The target was an aminotransferase class I/II-fold pyridoxal phosphate-dependent enzyme from Bacillaceae.

Target sequence: SGLYEKHLLRVRARLKEKRDFLLHLLNEHFSHDATWDKPAGGFFIRVVLKDKINMHRLFKSCLNHSLLINPGFIYRDFTPSIRLSFAYATEREMEEGIIQLRRNIKNNL

Starting nanobody binder, numbered sequentially along the chain: QVQLVESGGGLVQTGDSLRLSCAASGRTFSIKLMGWFRQAPGKERELVAAITRYGLTTYYADFAKGRFTISRDNAKNMLYLRMSSLKPEDTAVYYCAAVGEYISLNDKDKYNYWGQGTQVTVSS

In silico complex, binder last:
């Protein structure tokens, strides 16, 4: 029915807004520390860190600050990459998380 | 359909503090980023400070760092600029600005909603 299609449009619009906000945060906080692809679809952005960093140690550091990242090695991606989801976090939670992630990266260089 | 109205300007002495306010009205839910600009006589308008929707990420021009603080109260649709340790070179018309899309905070040419400005004059 039209209710189902209206719901899908609303969900897609909200996901796009969250994606755009996460892209904005990456531009503001990581512009010379990482690269990323603008996703055509899906629920995450893949971010590749420029510095040599111990990804296992970064993952543990983020867990100690209640920040769950999806490092590339979980997906057999052995570049220094992480997957950042925008589907379930609020915009405030995403901004708090990006700020904490930047601190954790700096602390584990 | 967004209107911005500044207040709080005036004449102050070198070393004084001043807080500027900007009231937003209309379709305020569409505002993503806000900032303060200033323009001294004979100079181009320059970005002073900018802030994200939830206030967690800010940008400050070099002359403003350590002296000025931008903040935002979304419940009241207000933007603020607290200016301290004011100098004669801070004399300018200060403008509130906003944009309804995510751009780099310091991309001055993309802000598209503007107030009419409030004069700040700092005497020696």
């Amino acid at each position: 029915s039209g209710l189902y299609e209206k719901h899908l449009l609303r969900v897609r619009a909200r996901l796009k807004e969250k994606r755009d906000f996460l892209l904005h945060l990456l531009n503001e906080h990581f512009s010379h520390d990482a690269t990323w692809d603008k996703p055509a679809g899906g629920f995450f952005i893949r971010v590749v860190l420029k510095d040599k960093i111990n990804m296992h140690r970064l993952f543990k550091s983020c867990l100690n600050h209640s920040l769950l990242i999806n490092p590339g090695f979980i997906y057999r991606d052995f570049t220094p990459s992480i997957r950042l989801s925008f589907a379930y976090a609020t915009e405030r939670e995403m901004e708090e998380g990006i700020i904490q992630l930047r601190r954790n990266i700096k602390n584990n260089l | 359909q967004v209107q911005l109205v500044e207040s709080g300007g005036g004449l102050v002495q070198t070393g004084d503090s001043l807080r500027l306010s900007c009231a937003a009205s209309g379709r305020t839910f569409s505002i993503k980023l806000m900032g303060w600009f200033r323009q001294a006589p004979g100079k181009e308008r320059e970005l002073v400070a900018a802030i994200t929707r939830y206030g967690l990420t800010t940008y400050y021009a070099d002359f403003a760092k350590g002296r000025f603080t931008i903040s935002r109260d979304n419940a009241k649709n207000m933007l603020y600029l607290r200016m301290s340790s004011l100098k004669p070179e801070d004399t300018a018309v200060y403008y509130c600005a906003a944009v309804g899309e995510y751009i780099s905070l310091n991309d001055k040419d993309k802000y598209n909603y503007w107030g009419q400005g409030t004069q700040v004059t700092v005497s020696s």

Every structure and binding effect I describe was computed, not measured.

## Trial 1

Introducing p.Tyr54Val + p.Leu56Glu into the binder decreased its predicted affinity. Its CDR2 loop lost a ring and gained a negative charge. Neither the start nor the variant could be placed reliably on the target, so contacts offered no explanation, and the start remained the current lead.

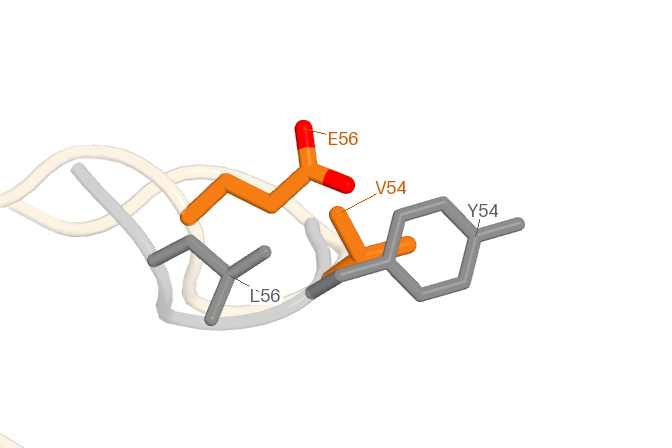
Here is p.Tyr54Val + p.Leu56Glu, old binder overlaid on the new pose, with old side chains gray, new ones orange and no target residues (otherwise blue) close enough to draw. The close-ups each come from a single predicted structure, whose polar contacts are dashed; only those that persist from model to model count as bonds in the text.

## Trial 2

Provided p.Leu33Ile + p.Leu105Ile was present, the binder's hold was expected to loosen. These CDR1 and CDR3 side chains stayed hydrophobic but branched closer to the backbone. Where they met the target, if at all, was unclear.

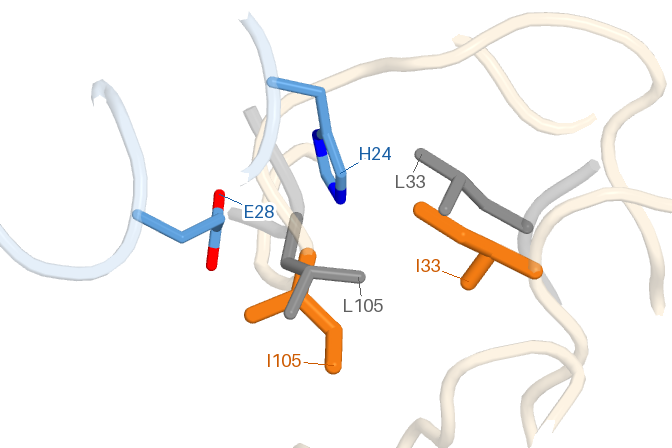
We see p.Leu33Ile + p.Leu105Ile with target His24 and Glu28.

## Trial 3

By prediction, p.Leu56Ser + p.Ser104Lys left the nanobody binding less tightly. A small hydroxyl group in CDR2 and a positive charge in CDR3 brought no dependable binding orientation.

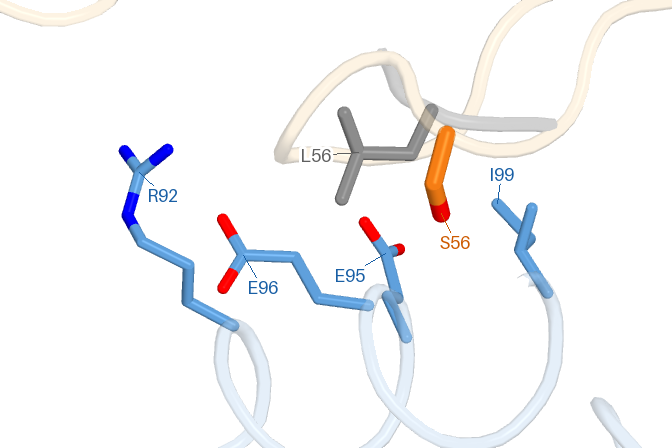
This shows p.Leu56Ser beside target Arg92, Glu95, Glu96 and Ile99.

## Trial 4

With p.Ser104Arg + p.Leu105Lys in place, the modelled binder underperformed the current lead. CDR3 acquired two adjacent positive charges, but the placement was too uncertain to identify partners for them.

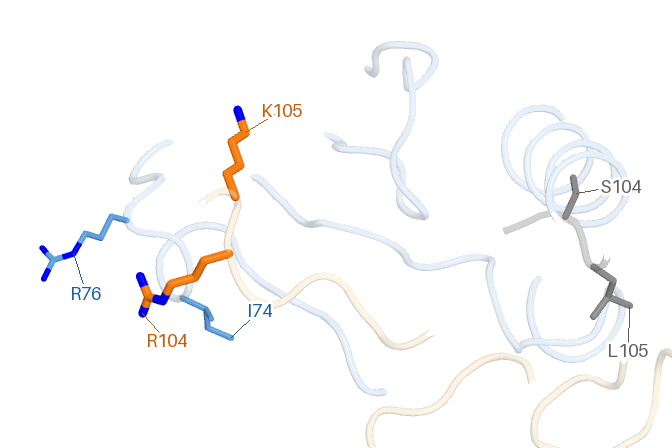
Overlaid in the new pose, p.Ser104Arg + p.Leu105Lys appears with target Ile74 and Arg76.

## Trial 5

Introducing p.Leu56Phe + p.Ile103Leu lowered the computed affinity. Both substitutions preserved hydrophobicity while changing shape, one in CDR2 and one in CDR3. The interface remained unresolved.

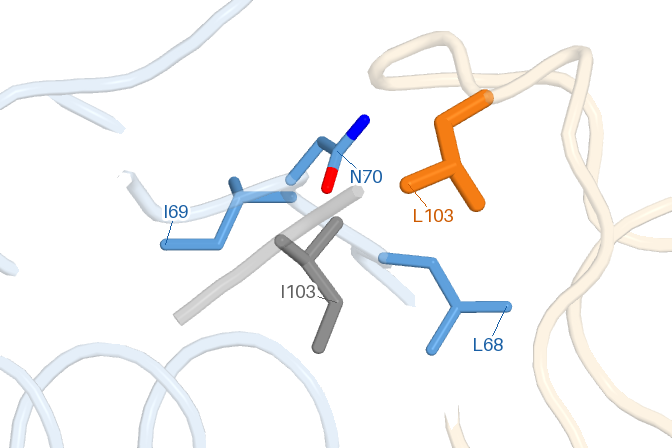
This overlay in the new pose shows p.Ile103Leu with target Leu68, Ile69 and Asn70.

## Trial 6

Once p.Tyr102Phe + p.Ile103Val was present, the predicted hold loosened. CDR3 gave up just a hydroxyl and one carbon, and I could not trace the loss to any trustworthy contact.

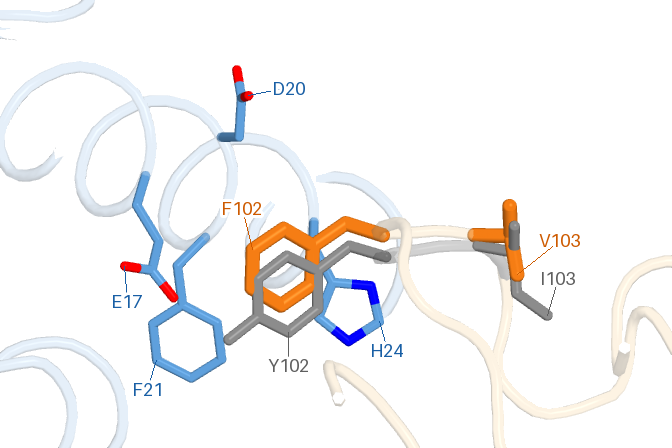
Here p.Tyr102Phe + p.Ile103Val appears with target Glu17, Asp20, Phe21 and His24.

## Trial 7

The pair p.Arg53Lys + p.Leu105Ile was predicted to leave the nanobody less tightly bound. CDR2 kept its positive charge and CDR3 its hydrophobic side chain, yet the binder still found no convincing position.

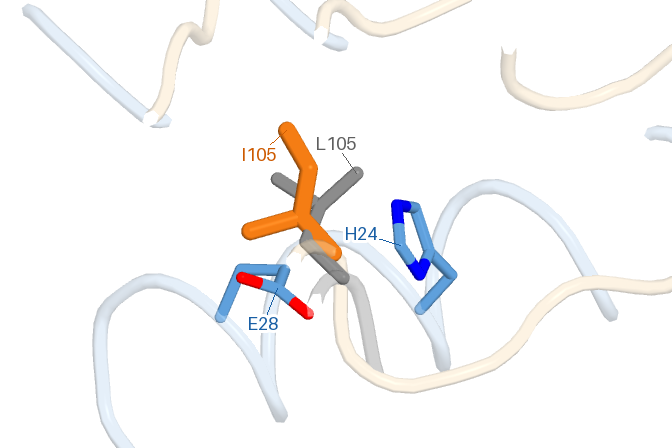
We see p.Leu105Ile near target His24 and Glu28.

## Trial 8

With p.Thr57Lys + p.Leu105Ile in place, the binder fell behind the current lead in the predictions, again without a clear interface. Isoleucine at CDR3 position 105 had now featured in three losses, but never alone, so the added CDR2 lysine could equally have been responsible here.

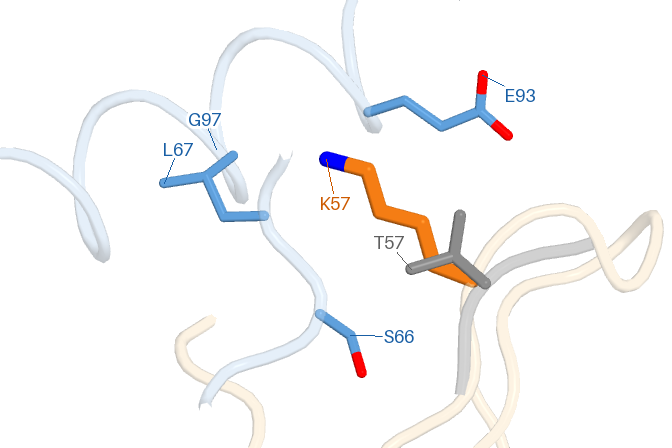
Overlaid in the new pose, p.Thr57Lys appears with target Ser66, Leu67, Glu93 and Gly97.

## Trial 9

Introducing p.Leu56Gln + p.Leu105Tyr decreased the expected affinity. Leucines in CDR2 and CDR3 gave way to more polar side chains, with no settled geometry to interpret. The start was still the current lead.

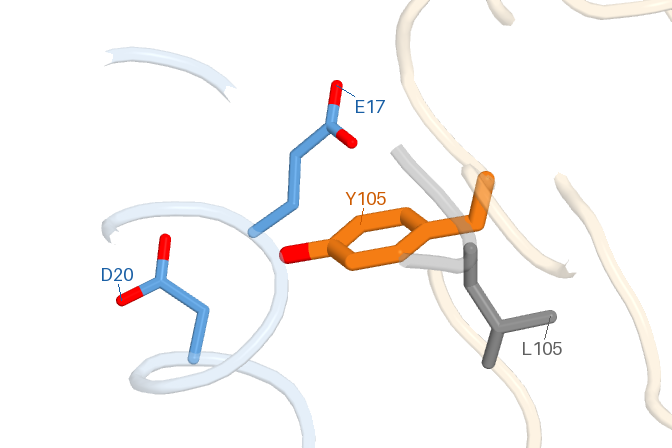
This overlay in the new pose shows p.Leu105Tyr with target Glu17 and Asp20.

## Trial 10

Provided p.Phe29Ser + p.Tyr54Val was present, the binder's hold was predicted to tighten, and this variant became the current lead. Now we had an interface to read, on the target's helices. Binder Val54, in CDR2, nestled against target Phe21, Glu91, Arg92 and Glu95, while binder Ser29, in CDR1, made no lasting contact.

Remember that glutamate and arginine have hydrocarbon stems. Together with a phenylalanine ring, these may have suited a compact valine better than a bulky tyrosine. But the same valine had lost in trial 1, alongside p.Leu56Glu. Perhaps that glutamate was repelled by this acidic surface, or perhaps Ser29 helped indirectly here; neither substitution earned sole credit.

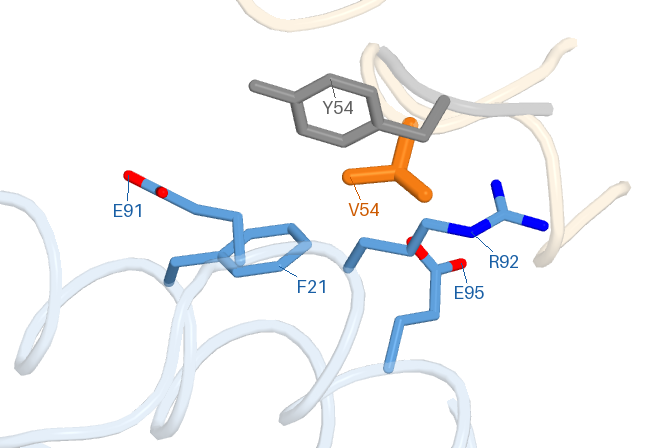
Here is p.Tyr54Val among target Phe21, Glu91, Arg92 and Glu95.

## Trial 11

By prediction, p.Leu56His + p.Thr57His left the nanobody binding far less tightly. In the current lead's CDR2, Leu56 rested against target Glu95 and Glu96. Binder Thr57 lay against target His29 and hydrogen-bonded to both His29 and Glu95, with a backbone hydrogen bond to Glu95 too. The variant lost its defined placement, plausibly because two imidazole rings could not reproduce that close fit.

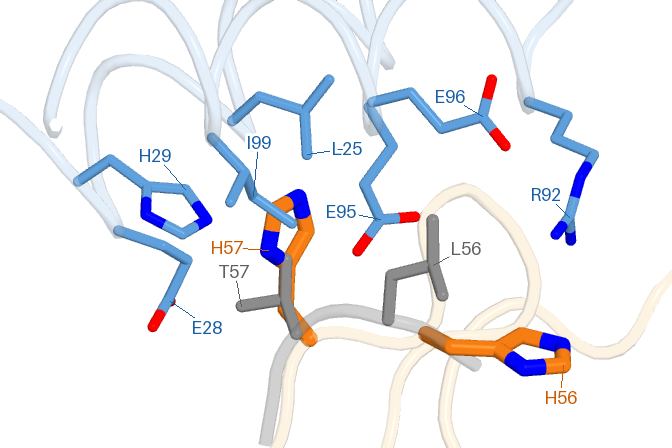
Laid onto the earlier pose, p.Leu56His + p.Thr57His appears with target residues including His29, Glu95 and Glu96.

## Trial 12

With p.Val54Thr + p.Val99Ser in place, the modelled binder underperformed the current lead. Binder Thr54 gained a hydrogen bond to target Glu95 and a backbone one to Arg92, but of valine's four packing partners it kept only Arg92. Target Glu91 also gained a salt bridge from binder Arg53 and a hydrogen bond from binder Tyr102.

Notice that more polar contacts did not make a better design. Such bonds must repay the cost of displacing water, and the lost packing may have mattered more. Alternatively, CDR3 position 99, which had no stable target contact in either form, may have affected the loop's support.

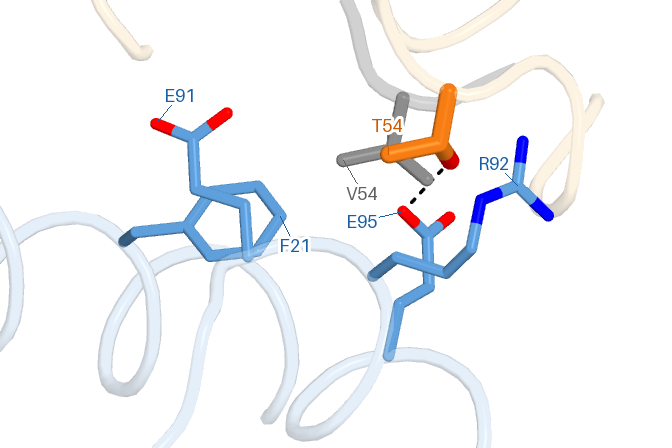
We see p.Val54Thr with target Phe21, Glu91, Arg92 and Glu95.

## Trial 13

Introducing p.Val54Asn + p.Tyr102Phe sharply decreased the predicted affinity. In the current lead, Tyr102 of CDR3 lay against target Asp20, Phe21 and His24, sharing Phe21 with binder Val54. Afterwards, no reliable arrangement remained. A polar side chain at position 54 was again a suspect, although the missing tyrosine hydroxyl could also have contributed.

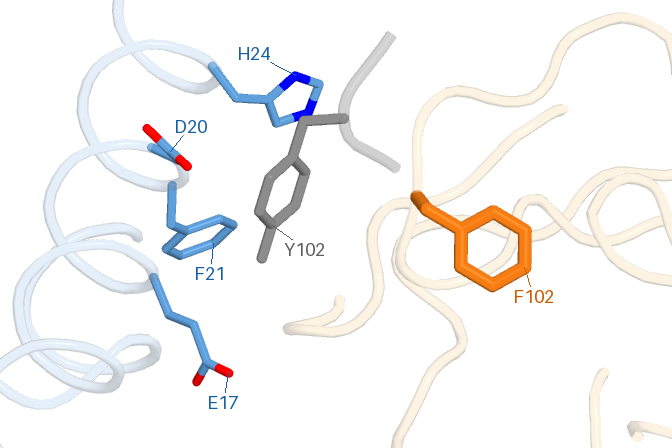
Laid onto the earlier pose, p.Tyr102Phe appears with target Glu17, Asp20, Phe21 and His24.

## Trial 14

Once p.Thr52Gly + p.Ser104Pro was present, the computed hold tightened, and both substitutions joined the current lead. Glycine surrendered the hydrogen bond from CDR2's Thr52 to target Glu95 and made no persistent contact itself. In CDR3, proline only grazed target Glu28, as serine had.

Next to the glycine, however, binder Arg53 gained packing and a salt bridge with target Glu91, while also approaching the like-charged target Arg14. Glycine may have let CDR2 adjust, or proline may have steadied CDR3.

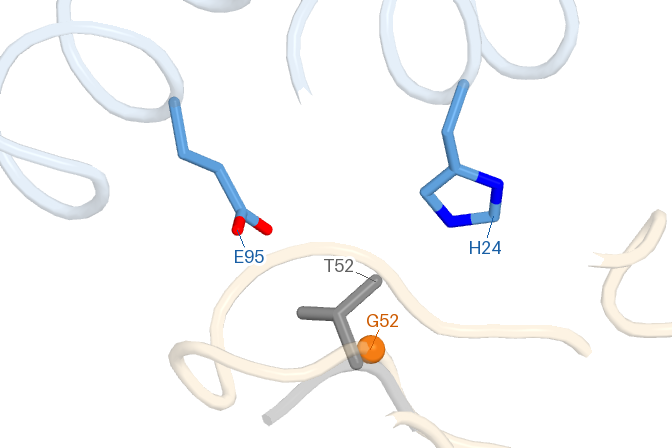
This shows p.Thr52Gly beside target His24 and Glu95.

## Trial 15

The pair p.Leu56Ile + p.Tyr102Lys was predicted to leave the nanobody much less tightly bound. Binder Leu56 had leaned on target Glu95 and Glu96, and binder Tyr102 on target Asp20, Phe21 and His24; now the whole placement became uncertain. Lysine might seem a natural partner for aspartate, but it lacks a flat ring to set against the aromatic neighbours. Isoleucine's different branching could also have disturbed CDR2.

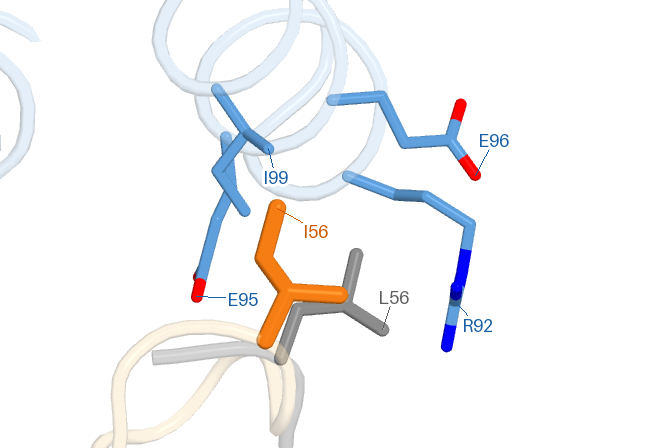
Laid onto the earlier pose, p.Leu56Ile appears with target Arg92, Glu95, Glu96 and Ile99.

## Trial 16

With p.Tyr102Arg + p.Pro104Glu in place, the binder fell far behind the current lead in the predictions. Its interface could no longer be assigned. CDR3 had again lost its aromatic ring at position 102, and had traded proline for a negative charge near where target Glu28 lay. Lost packing, added flexibility and repulsion were all plausible causes.

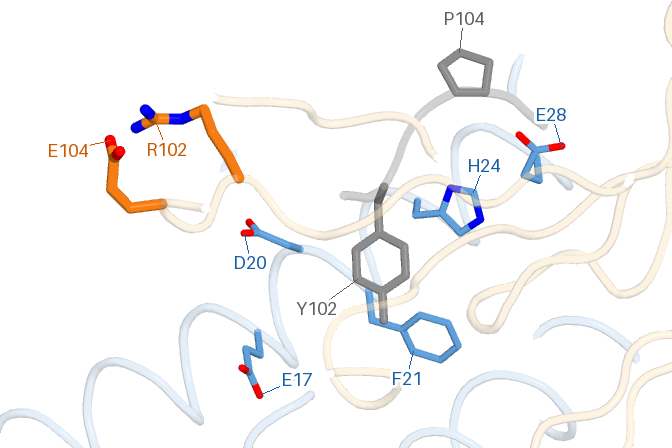
Laid onto the earlier pose, p.Tyr102Arg + p.Pro104Glu appears with target residues including Asp20, Phe21, His24 and Glu28.

## Trial 17

Introducing p.Gly52Asn + p.Asn106Ser increased the predicted affinity, and both were carried into the current lead. Where glycine had offered no steady contact, Asn52 in CDR2 touched target His24 and hydrogen-bonded to both His24 and Glu95. That bridge may have outweighed the packing lost between binder Leu33 and target His24, and between binder Arg53 and target Glu91.

Arg53 also ceased to crowd target Arg14, possibly easing repulsion. CDR3 position 106 had no lasting target contact before or after, though an indirect contribution remained possible.

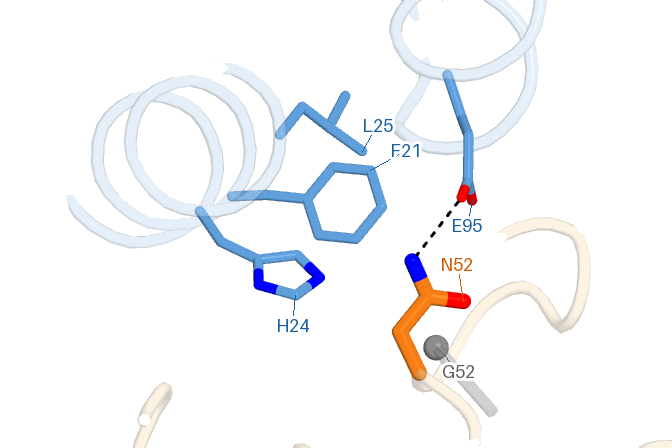
Here is p.Gly52Asn with target Phe21, His24, Leu25 and Glu95.

## Trial 18

Provided p.Asn52Thr + p.Pro104Ser was present, the binder's hold was expected to loosen, so the current lead stayed. Both substitutions restored starting residues. Binder Thr52 kept the hydrogen bond to target Glu95 but let go of His24, while binder Ser104 merely brushed target Glu28, as proline had. Binder Leu33 regained its packing against His24, and binder Thr57 lost its packing against Glu28. The broken bridge offered one explanation, and a looser CDR3 another.

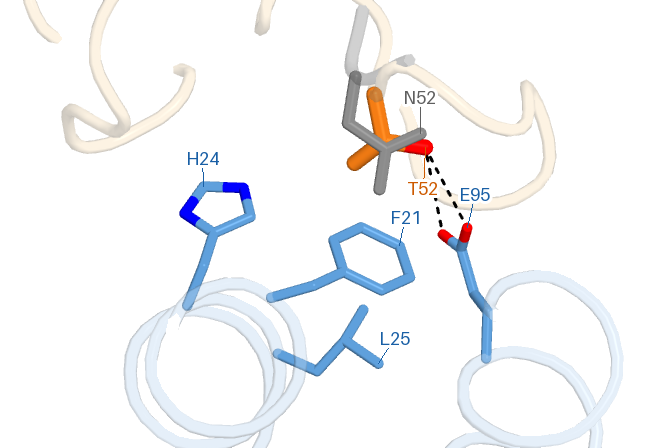
We see p.Asn52Thr with target Phe21, His24, Leu25 and Glu95.

## What the predictions favored

The best design came from trial 17 and carried p.Phe29Ser + p.Thr52Asn + p.Tyr54Val + p.Ser104Pro + p.Asn106Ser. It was predicted to be far better than the start, with moderate confidence in its interface.

Final sequence: QVQLVESGGGLVQTGDSLRLSCAASGRTSSIKLMGWFRQAPGKERELVAAINRVGLTTYYADFAKGRFTISRDNAKNMLYLRMSSLKPEDTAVYYCAAVGEYIPLSDKDKYNYWGQGTQVTVSS

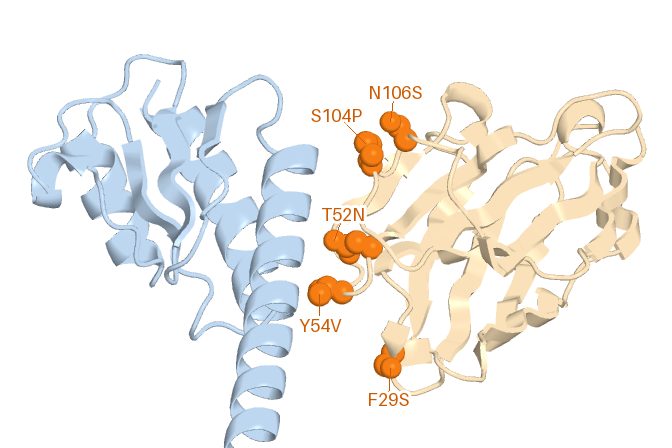
The whole final complex shows the target in pale blue, the binder in pale orange and side chains that differ from the start as orange spheres.

So what did this target want? In the binder's CDR2, the predictions favored compact, neutral hydrogen-bonding residues: Asn52 linking target His24 and Glu95, and Thr57 linking target His29 and Glu95. Between them they favored aliphatic packing, with Val54 against target Phe21, Glu91, Arg92 and Glu95, and Leu56 against the last two.

In CDR3, they favored aromatic Tyr102 over target Asp20, Phe21 and His24, and hydrophobic Leu105 against target His24 and Glu28, with a backbone hydrogen bond to Glu28. Binder Pro104 may have helped shape that loop.

They disfavored variants with polar replacements for binder Val54, histidines at 56 and 57, or a positive charge in place of Tyr102. Because substitutions always came in pairs, these preferences were inferences. Still, acidic as this surface was, the predictions favored close packing and well-placed neutral hydrogen bonds over added positive charge.